Engineer: The target is a bacterial ParB/Sulfiredoxin domain-containing protein: MPVIDLAWHLDLPFWANGGKPFKVRPSAVAADRSRYPAQWERTMAADLRFALHARTRSTGQVVILDGIHRLLKASILGWPTVNVRLLTEADLDDIAIAAPR

The starting binder is an antibody Fv: VH: QVQLVQSGAEVRKPGASTKVSCKASGYTFTKSQMHWVRQAPGQGLEWMGIINLLIKIITYAQKLQGRVTMTRDTSTSTVYMELSSLRSEDTAVYYCARGVYRRTIKGWLIDYWGQGTLVTVSS VL: QSVLTQPSSVSGTPGQRVTISCSGSSSNIGAFDVNWYQQLPGTAPKLLIYGNSNRPSGVPDRFSGSKSGTSASLAISGLQSEDEADYYCAATDESTVDVVFGGGTKLTVL

A model of the two together, with the target as the first chain:
Amino acid sequence: MPVIDLAWHLDLPFWANGGKPFKVRPSAVAADRSRYPAQWERTMAADLRFALHARTRSTGQVVILDGIHRLLKASILGWPTVNVRLLTEADLDDIAIAAPR
Amino acid sequence: QVQLVQSGAEVRKPGASTKVSCKASGYTFTKSQMHWVRQAPGQGLEWMGIINLLIKIITYAQKLQGRVTMTRDTSTSTVYMELSSLRSEDTAVYYCARGVYRRTIKGWLIDYWGQGTLVTVSS
Amino acid sequence: QSVLTQPSSVSGTPGQRVTISCSGSSSNIGAFDVNWYQQLPGTAPKLLIYGNSNRPSGVPDRFSGSKSGTSASLAISGLQSEDEADYYCAATDESTVDVVFGGGTKLTVL
Repeated sequence: MPVIDLAWHLDLPFWANGGKPFKVRPSAVAADRSRYPAQWERTMAADLRFALHARTRSTGQVVILDGIHRLLKASILGWPTVNVRLLTEADLDDIAIAAPR
Repeated sequence: QVQLVQSGAEVRKPGASTKVSCKASGYTFTKSQMHWVRQAPGQGLEWMGIINLLIKIITYAQKLQGRVTMTRDTSTSTVYMELSSLRSEDTAVYYCARGVYRRTIKGWLIDYWGQGTLVTVSS
Repeated sequence: QSVLTQPSSVSGTPGQRVTISCSGSSSNIGAFDVNWYQQLPGTAPKLLIYGNSNRPSGVPDRFSGSKSGTSASLAISGLQSEDEADYYCAATDESTVDVVFGGGTKLTVL
């Protein structure tokens, strides 16, 4: 799956700072590894052999459910595509998470 | 026909900043990466960082973190490298260099280099 | 301080075969492919060998590369006076994703 179609996730403040959630953008970690050493180390430890897990919104947009560190690593490495597993409605029902509308 | 044309030589005083431009032509600018590499007189090559031109992800060499800034202007196919708080040891030729992804190659592949820009830092 | 170790100089006479070694570690040459660059005096580096052993278009087949474990080698057969240059090996580092270079080898053609 093209990284350009997923890259918007890297500009969202998914990661915690100082114990406060949703403060750090993955793109900021790439640009300043000395400020975010733990997130940098987790990113470099990510295993790109494993596909990202995502779902498709009703609009057709693909949303990552798991693998933001893998996406960031692939983006840092300049990969044009990443492996993505799209979860089906059955997959989402099995994990008992209500699908957003 | 890939060409990377850099801005001209500069002389700067310690503590100042320098901003070097690199204009790309002959390929699709956003389908590649741009590295910056410097070489002090009589010395080897030192990697400074990389910008992914498609998705705006930038990574800097740890030694230069906080002093280097890389930007791009897609409308002019130009990459910029700015180095601040200059010291005499920053005197070097600064190269931009195109990075490409190939599925069969593990790691970074730099395939074309700019002509280099001499930046001299002297009092 | 170069991350990859190269001899500082090598020499040969026209027609001979010379080799330039490049020694690294499991985190760079052991994990990633090696590229080689030729830098003629007063010029920018030029890609000579990529992906351990591939020659780009326009590079003569007397240049060859190889890799074993954490070491790489550039071989130049049929040495010519125009081969007098500095040669750099390069690889990616697994932990930082930086490009790391060897210290460079000056080839002198006697």

How does it sit?

Analyst: Every structure and outcome here is computed, and none is measured. Numbering is sequential along each chain, and binder residues are marked heavy or light.

In CDR-H2, heavy Leu54 and Ile55 cover target Ile4, while heavy Ile57 meets target Leu10 and Ser27. In CDR-H3, heavy Trp108 lies against target Ile76, Leu77 and Gly78. In CDR-L3, light Val97 nestles among target Trp40, Met44, Ile76 and Leu77, and light Asp98 forms a salt bridge with target Arg33.

Engineer: How would binding shift with heavy L54V and I57N?

Analyst: It is predicted to weaken. Heavy Val54 still touches target Ile4, but heavy Asn57 trades target Leu10 for Ala30, and heavy Tyr60 loses its backbone hydrogen bond to target Arg33. A polar amide may suit this partly greasy patch poorly, though neither mutation is isolated.

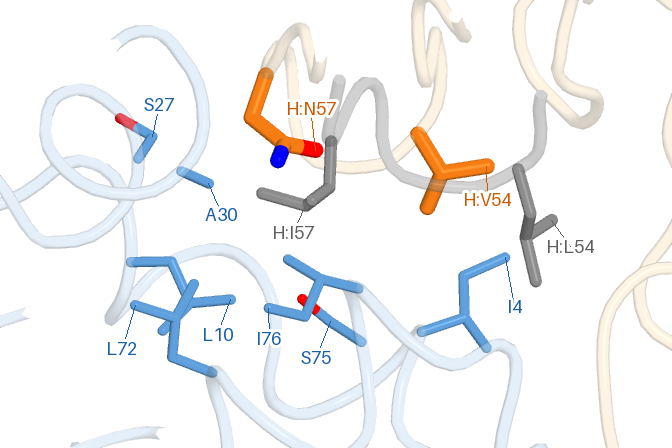
Heavy I57N and L54V near target Ile4, Leu10 and Ser27, with old side chains gray, new ones orange and target residues blue. The close-ups each come from a single predicted structure, whose polar contacts are dashed; a bond that most other predictions lack is treated as absent in the text.

Engineer: Are heavy I55M and Y101G tolerated without loss of affinity?

Analyst: Yes, predicted affinity is about unchanged. Heavy Met55 stays hydrophobic, reaching target Val3 instead of Ile4. Removing the heavy Tyr101 ring loosens contact with target Pro80, but heavy Arg103 picks up target Trp79 and Asn83, perhaps compensating.

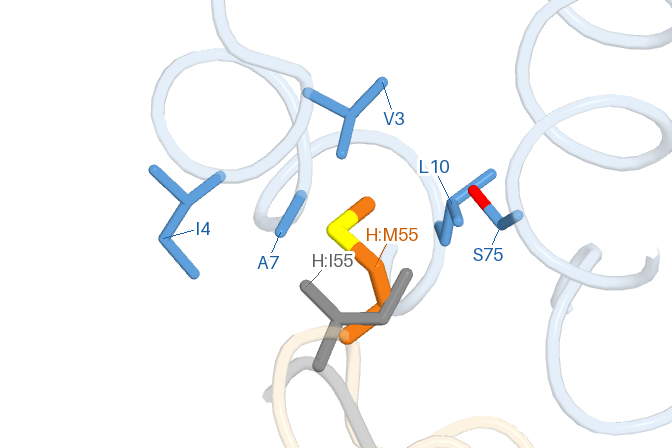
Heavy I55M beside target Val3, Ile4, Ala7 and Ser75.

Engineer: Would heavy Q33N and I57R with light T96A be a step backward?

Analyst: No, the prediction is more like standing still. The pose shifts, and heavy Arg57 hydrogen-bonds to the backbone of target Ala30. New packing on target Ile4 and Ile76 may offset lost hydrogen bonds to target Ala31 and Arg33. Heavy position 33 has no stable contact either way.

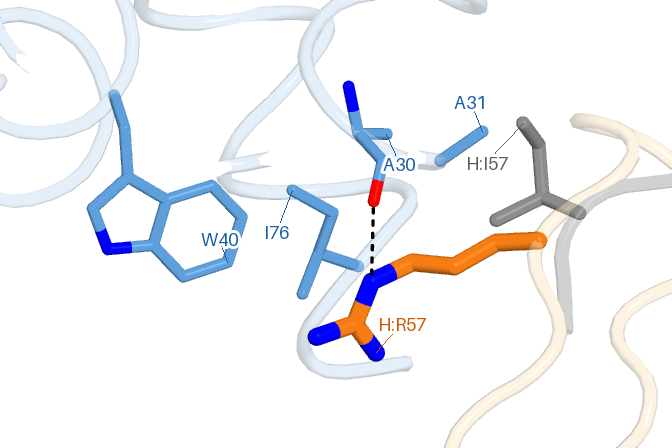
Heavy I57R near target Ala30 and Ile76, with the old binder laid onto the new pose.

Engineer: Is heavy I57Y with I58L an upgrade?

Analyst: No, a large predicted downgrade. Heavy Ile57 meets target Leu10 and heavy Ile58 pairs backbones with target Ala31, but the variant cannot be placed reliably. Crowding by the rigid tyrosine ring is only a guess.

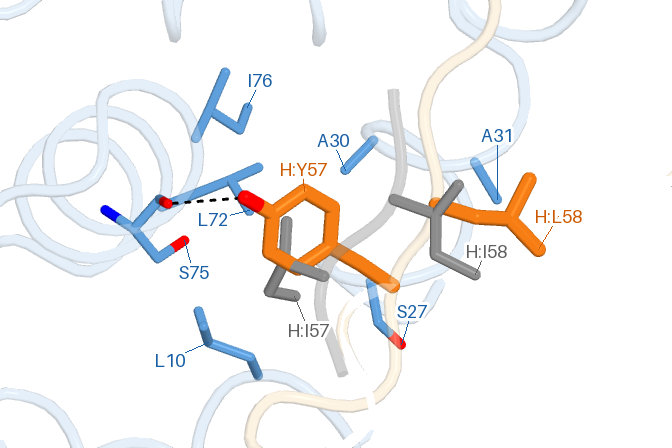
Heavy I57Y and I58L with target Leu10, Ser27 and Ala31.

Engineer: Does heavy N52R help or hurt?

Analyst: Neither, as modelled. Unlike the asparagine, heavy Arg52 reaches the target, hydrogen-bonding to the backbone of its Ser75 and touching its Gly78. The cost of immobilizing and desolvating arginine may cancel the gain.

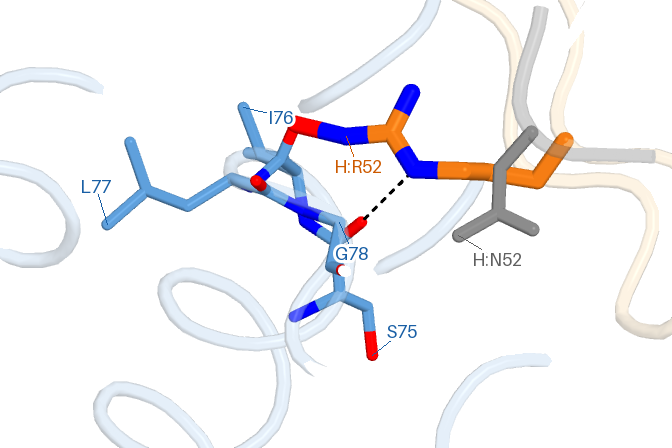
Heavy N52R beside target Ser75 and Gly78.

Engineer: Is heavy I55K harmful or helpful to the complex?

Analyst: Very harmful, by prediction. The isoleucine rests on target Ile4, Ala7 and Ser75, whereas lysine yields no dependable pose. This largely nonpolar patch probably resists a charge. The starting design remains the best design so far.

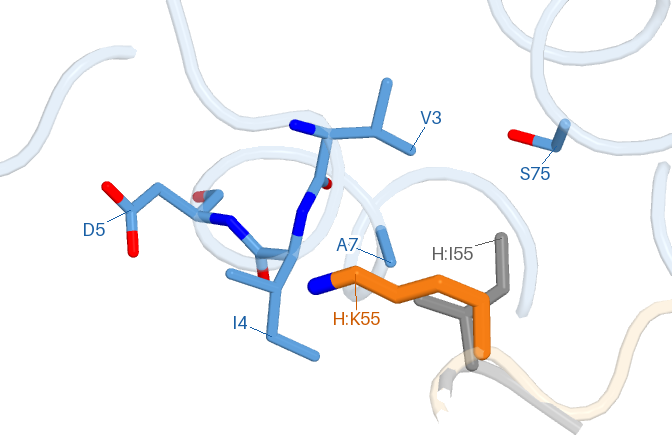
Heavy I55K laid onto the earlier pose, near target Ile4, Ala7 and Ser75.

Engineer: How would binding shift with heavy L54E and I105V?

Analyst: It is expected to strengthen, and both mutations carry forward. Heavy Glu54 keeps the contact with target Ile4, heavy Val105 now grazes target Pro80, and heavy Lys106 settles against target Trp79. That added packing may help, but neither mutation can be credited alone.

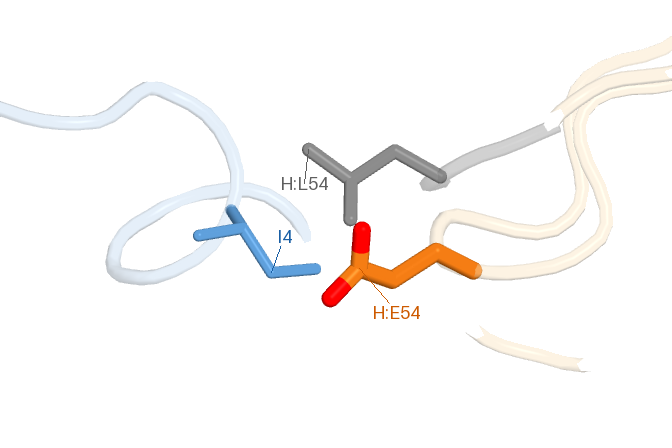
Heavy L54E beside target Ile4.

Engineer: Are heavy G107S and light T92P tolerated?

Analyst: No, much predicted affinity is lost. Both positions lose touch with target Leu77, and heavy Trp108 leaves target Ile76, moving its hydrogen bond to the backbone of target Gly78. Replacing flexible glycine or introducing rigid proline could distort these loops.

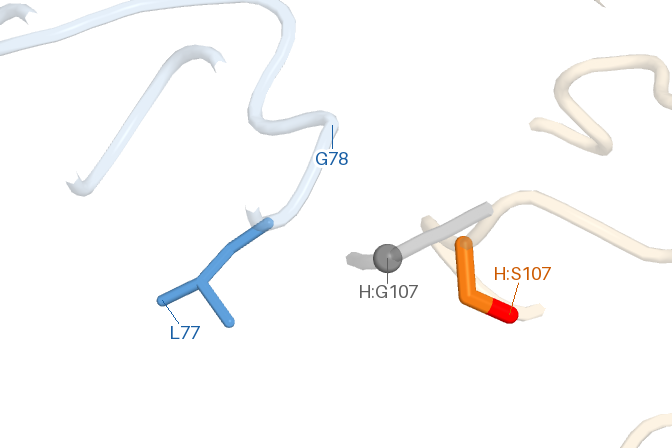
Heavy G107S near target Leu77 and Gly78.

Engineer: Would heavy I55L with light F32Y be a step backward?

Analyst: Yes, modelled binding worsens. Heavy Leu55 exchanges target Ala7 for Val3, and light Tyr32 only brushes target Leu77, where phenylalanine sits snugly. Heavy Trp108 also loses its hydrogen bond to target Ile76. Even conservative mutations seem able to disturb this fit.

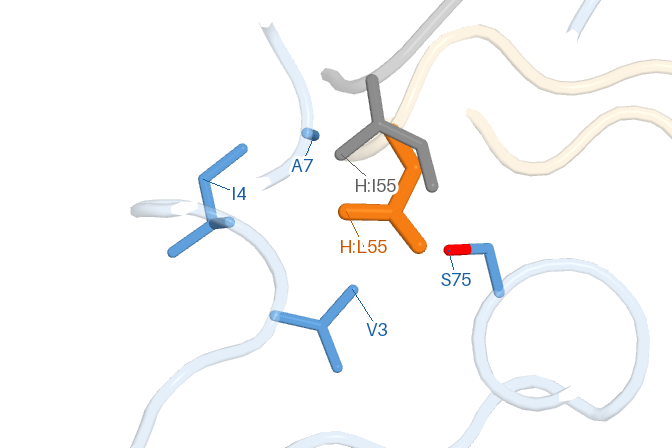
Heavy I55L among target Val3, Ile4, Ala7 and Ser75.

Engineer: Is heavy V105I with light T92N an upgrade?

Analyst: No, more of a predicted sidegrade, so neither is kept. Heavy position 105 still only skims target Pro80, and light Asn92 eases away from target Leu77. Both contacts appear secondary.

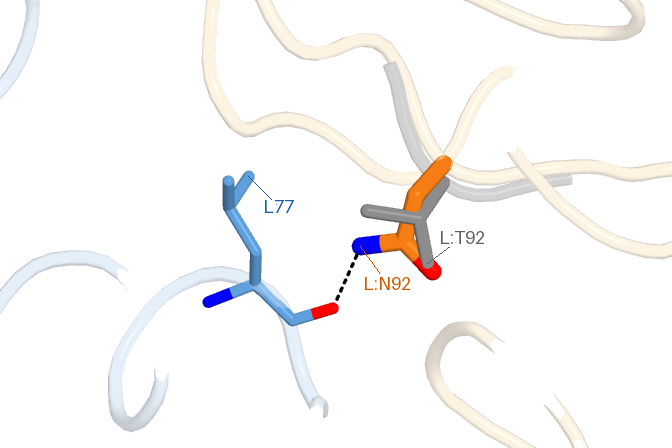
Light T92N beside target Leu77.

Engineer: Do heavy E54A, I57V and G107K help or hurt?

Analyst: They are predicted to hurt badly. The smaller heavy Ala54 and Val57 scarcely reach target Ile4 and Leu10, respectively. Heavy Lys107 finds no lasting partner, and heavy Trp108 slips off target Ile76. The same slip accompanies heavy G107S, casting suspicion on losing the glycine.

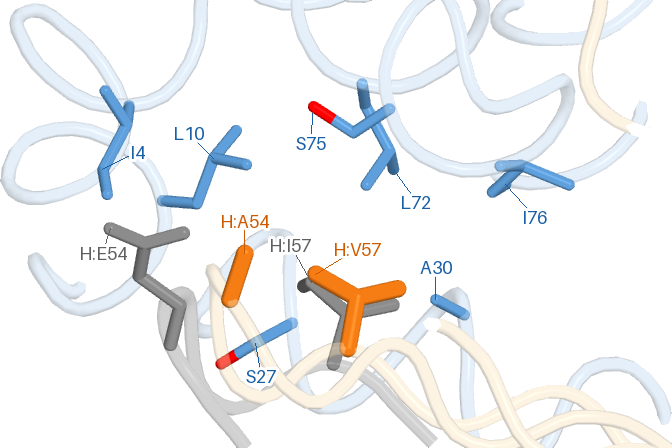
Heavy I57V and E54A near target Ile4, Leu10 and Ile76.

Engineer: Is heavy I57M with W108M harmful or helpful?

Analyst: Harmful, as computed. Heavy Met57 moves onto target Ala30, Leu72, Ser75 and Ile76, but heavy Met108 retains only target Leu77. Methionine lacks tryptophan's broad ring and hydrogen-bond donor, which may explain the loss, although heavy Ile58 also stops pairing with target Ala31.

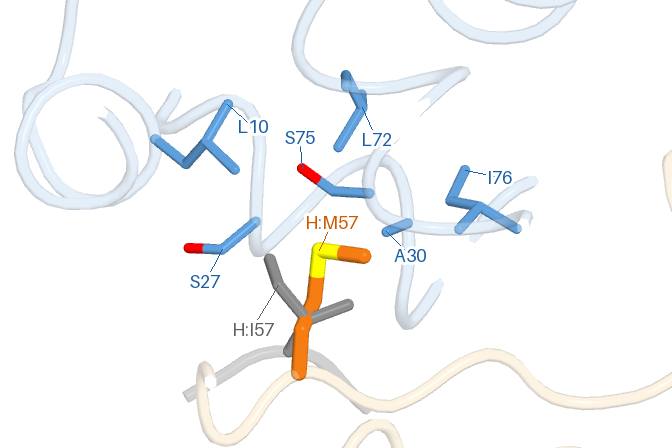
Heavy I57M with target Ala30, Leu72, Ser75 and Ile76.

Engineer: How would binding shift with heavy E54T and light E94Y?

Analyst: It is predicted to weaken sharply. Heavy Thr54 still meets target Ile4, while light Tyr94 gives up a salt bridge with target Lys73 for a hydrogen bond to the backbone of target Met44. Losing the charge pair is a plausible cause, and contacts with target Leu77 and Trp79 suffer too.

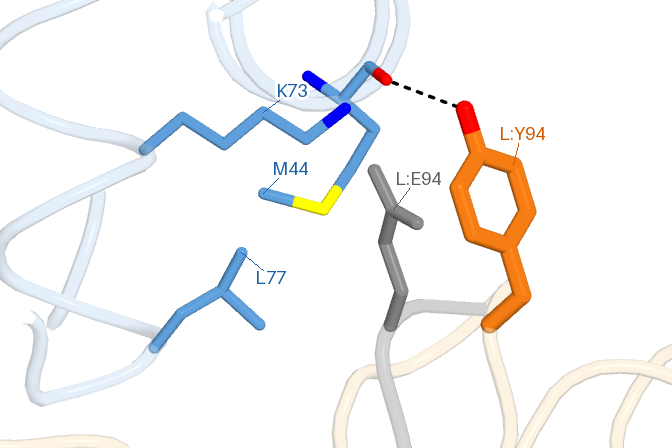
Light E94Y near target Met44, Lys73 and Leu77.

Engineer: Is light V97T tolerated without loss of affinity?

Analyst: Yes, and predicted affinity even improves. Threonine is shaped like valine and preserves the packing against target Trp40, Met44, Ile76 and Leu77. Its hydroxyl adds a hydrogen bond to target Arg33, the likely benefit. It joins heavy L54E and I105V in the best design so far.

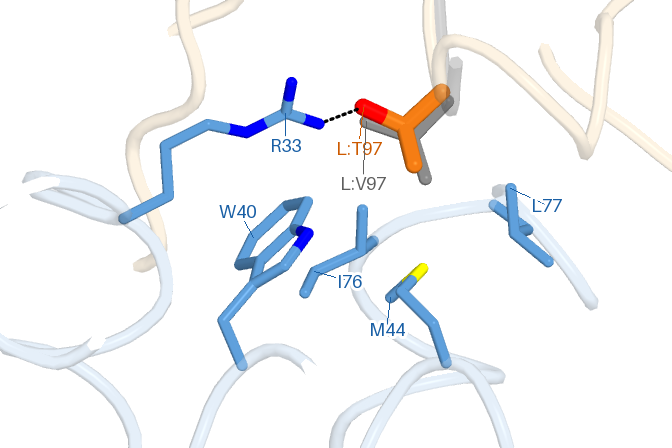
Light V97T among target Arg33, Trp40, Met44, Ile76 and Leu77.

Engineer: Would heavy E54L, I57L and K106P be a step backward?

Analyst: No, a predicted step forward, and all are kept. Heavy Leu57 leaves target Leu10 and spreads across target Ser27, Ala30, Leu72, Ser75 and Ile76. Heavy Leu54 stays on target Ile4, and heavy Pro106 on target Trp79. Fuller hydrophobic packing and a stiffer loop may both contribute, but their shares cannot be separated.

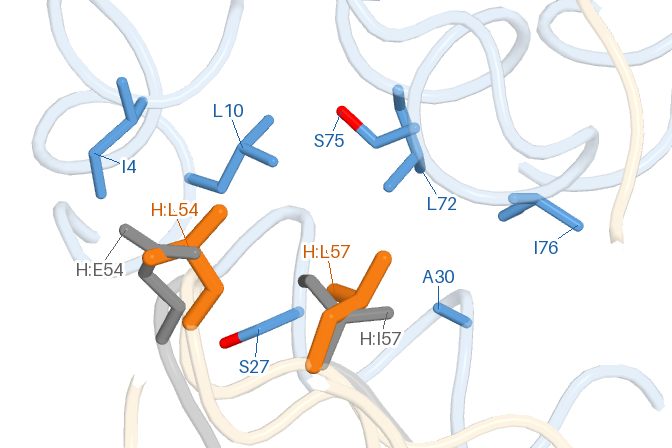
Heavy I57L and E54L near target Ile4, Ala30, Leu72 and Ile76.

Engineer: Which design is best overall?

Analyst: That variant, which is predicted to bind far better than the start. Its net mutations are heavy I57L, I105V and K106P, and light V97T: VH: QVQLVQSGAEVRKPGASTKVSCKASGYTFTKSQMHWVRQAPGQGLEWMGIINLLIKLITYAQKLQGRVTMTRDTSTSTVYMELSSLRSEDTAVYYCARGVYRRTVPGWLIDYWGQGTLVTVSS VL: QSVLTQPSSVSGTPGQRVTISCSGSSSNIGAFDVNWYQQLPGTAPKLLIYGNSNRPSGVPDRFSGSKSGTSASLAISGLQSEDEADYYCAATDESTTDVVFGGGTKLTVL

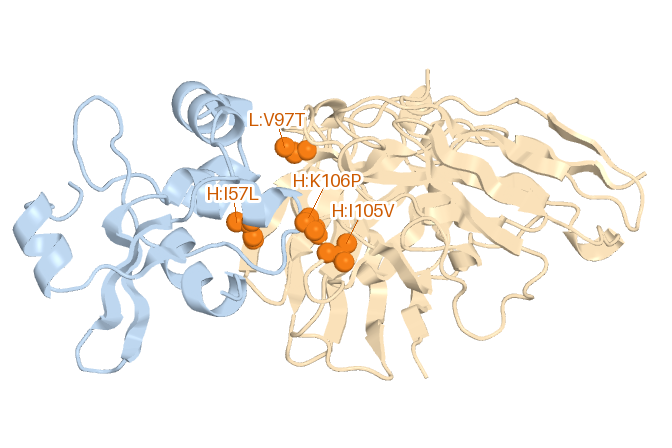
The whole final complex, with the target pale blue, the binder pale orange and side chains that differ from the start as orange spheres.

Engineer: What does this target want from a binder?

Analyst: The predictions favor aliphatic side chains against the target's helices: isoleucine at heavy 55 and leucine at heavy 57, with more latitude at heavy 54. Along target Ile76 to Pro80, they favor the rings of heavy Trp108 and Pro106, plus heavy Gly107, whose backbone hydrogen-bonds to the target's. On the light chain, they favor Phe32 against target Leu77, acidic Glu94 opposite target Lys73, and Thr97, which packs while bonding to target Arg33.

They argue most directly against lysine at heavy 55. Less certainly, because those mutations come in groups, they disfavor asparagine, valine or tyrosine at heavy 57, proline at light 92, and replacing heavy Gly107, heavy Trp108 or light Glu94.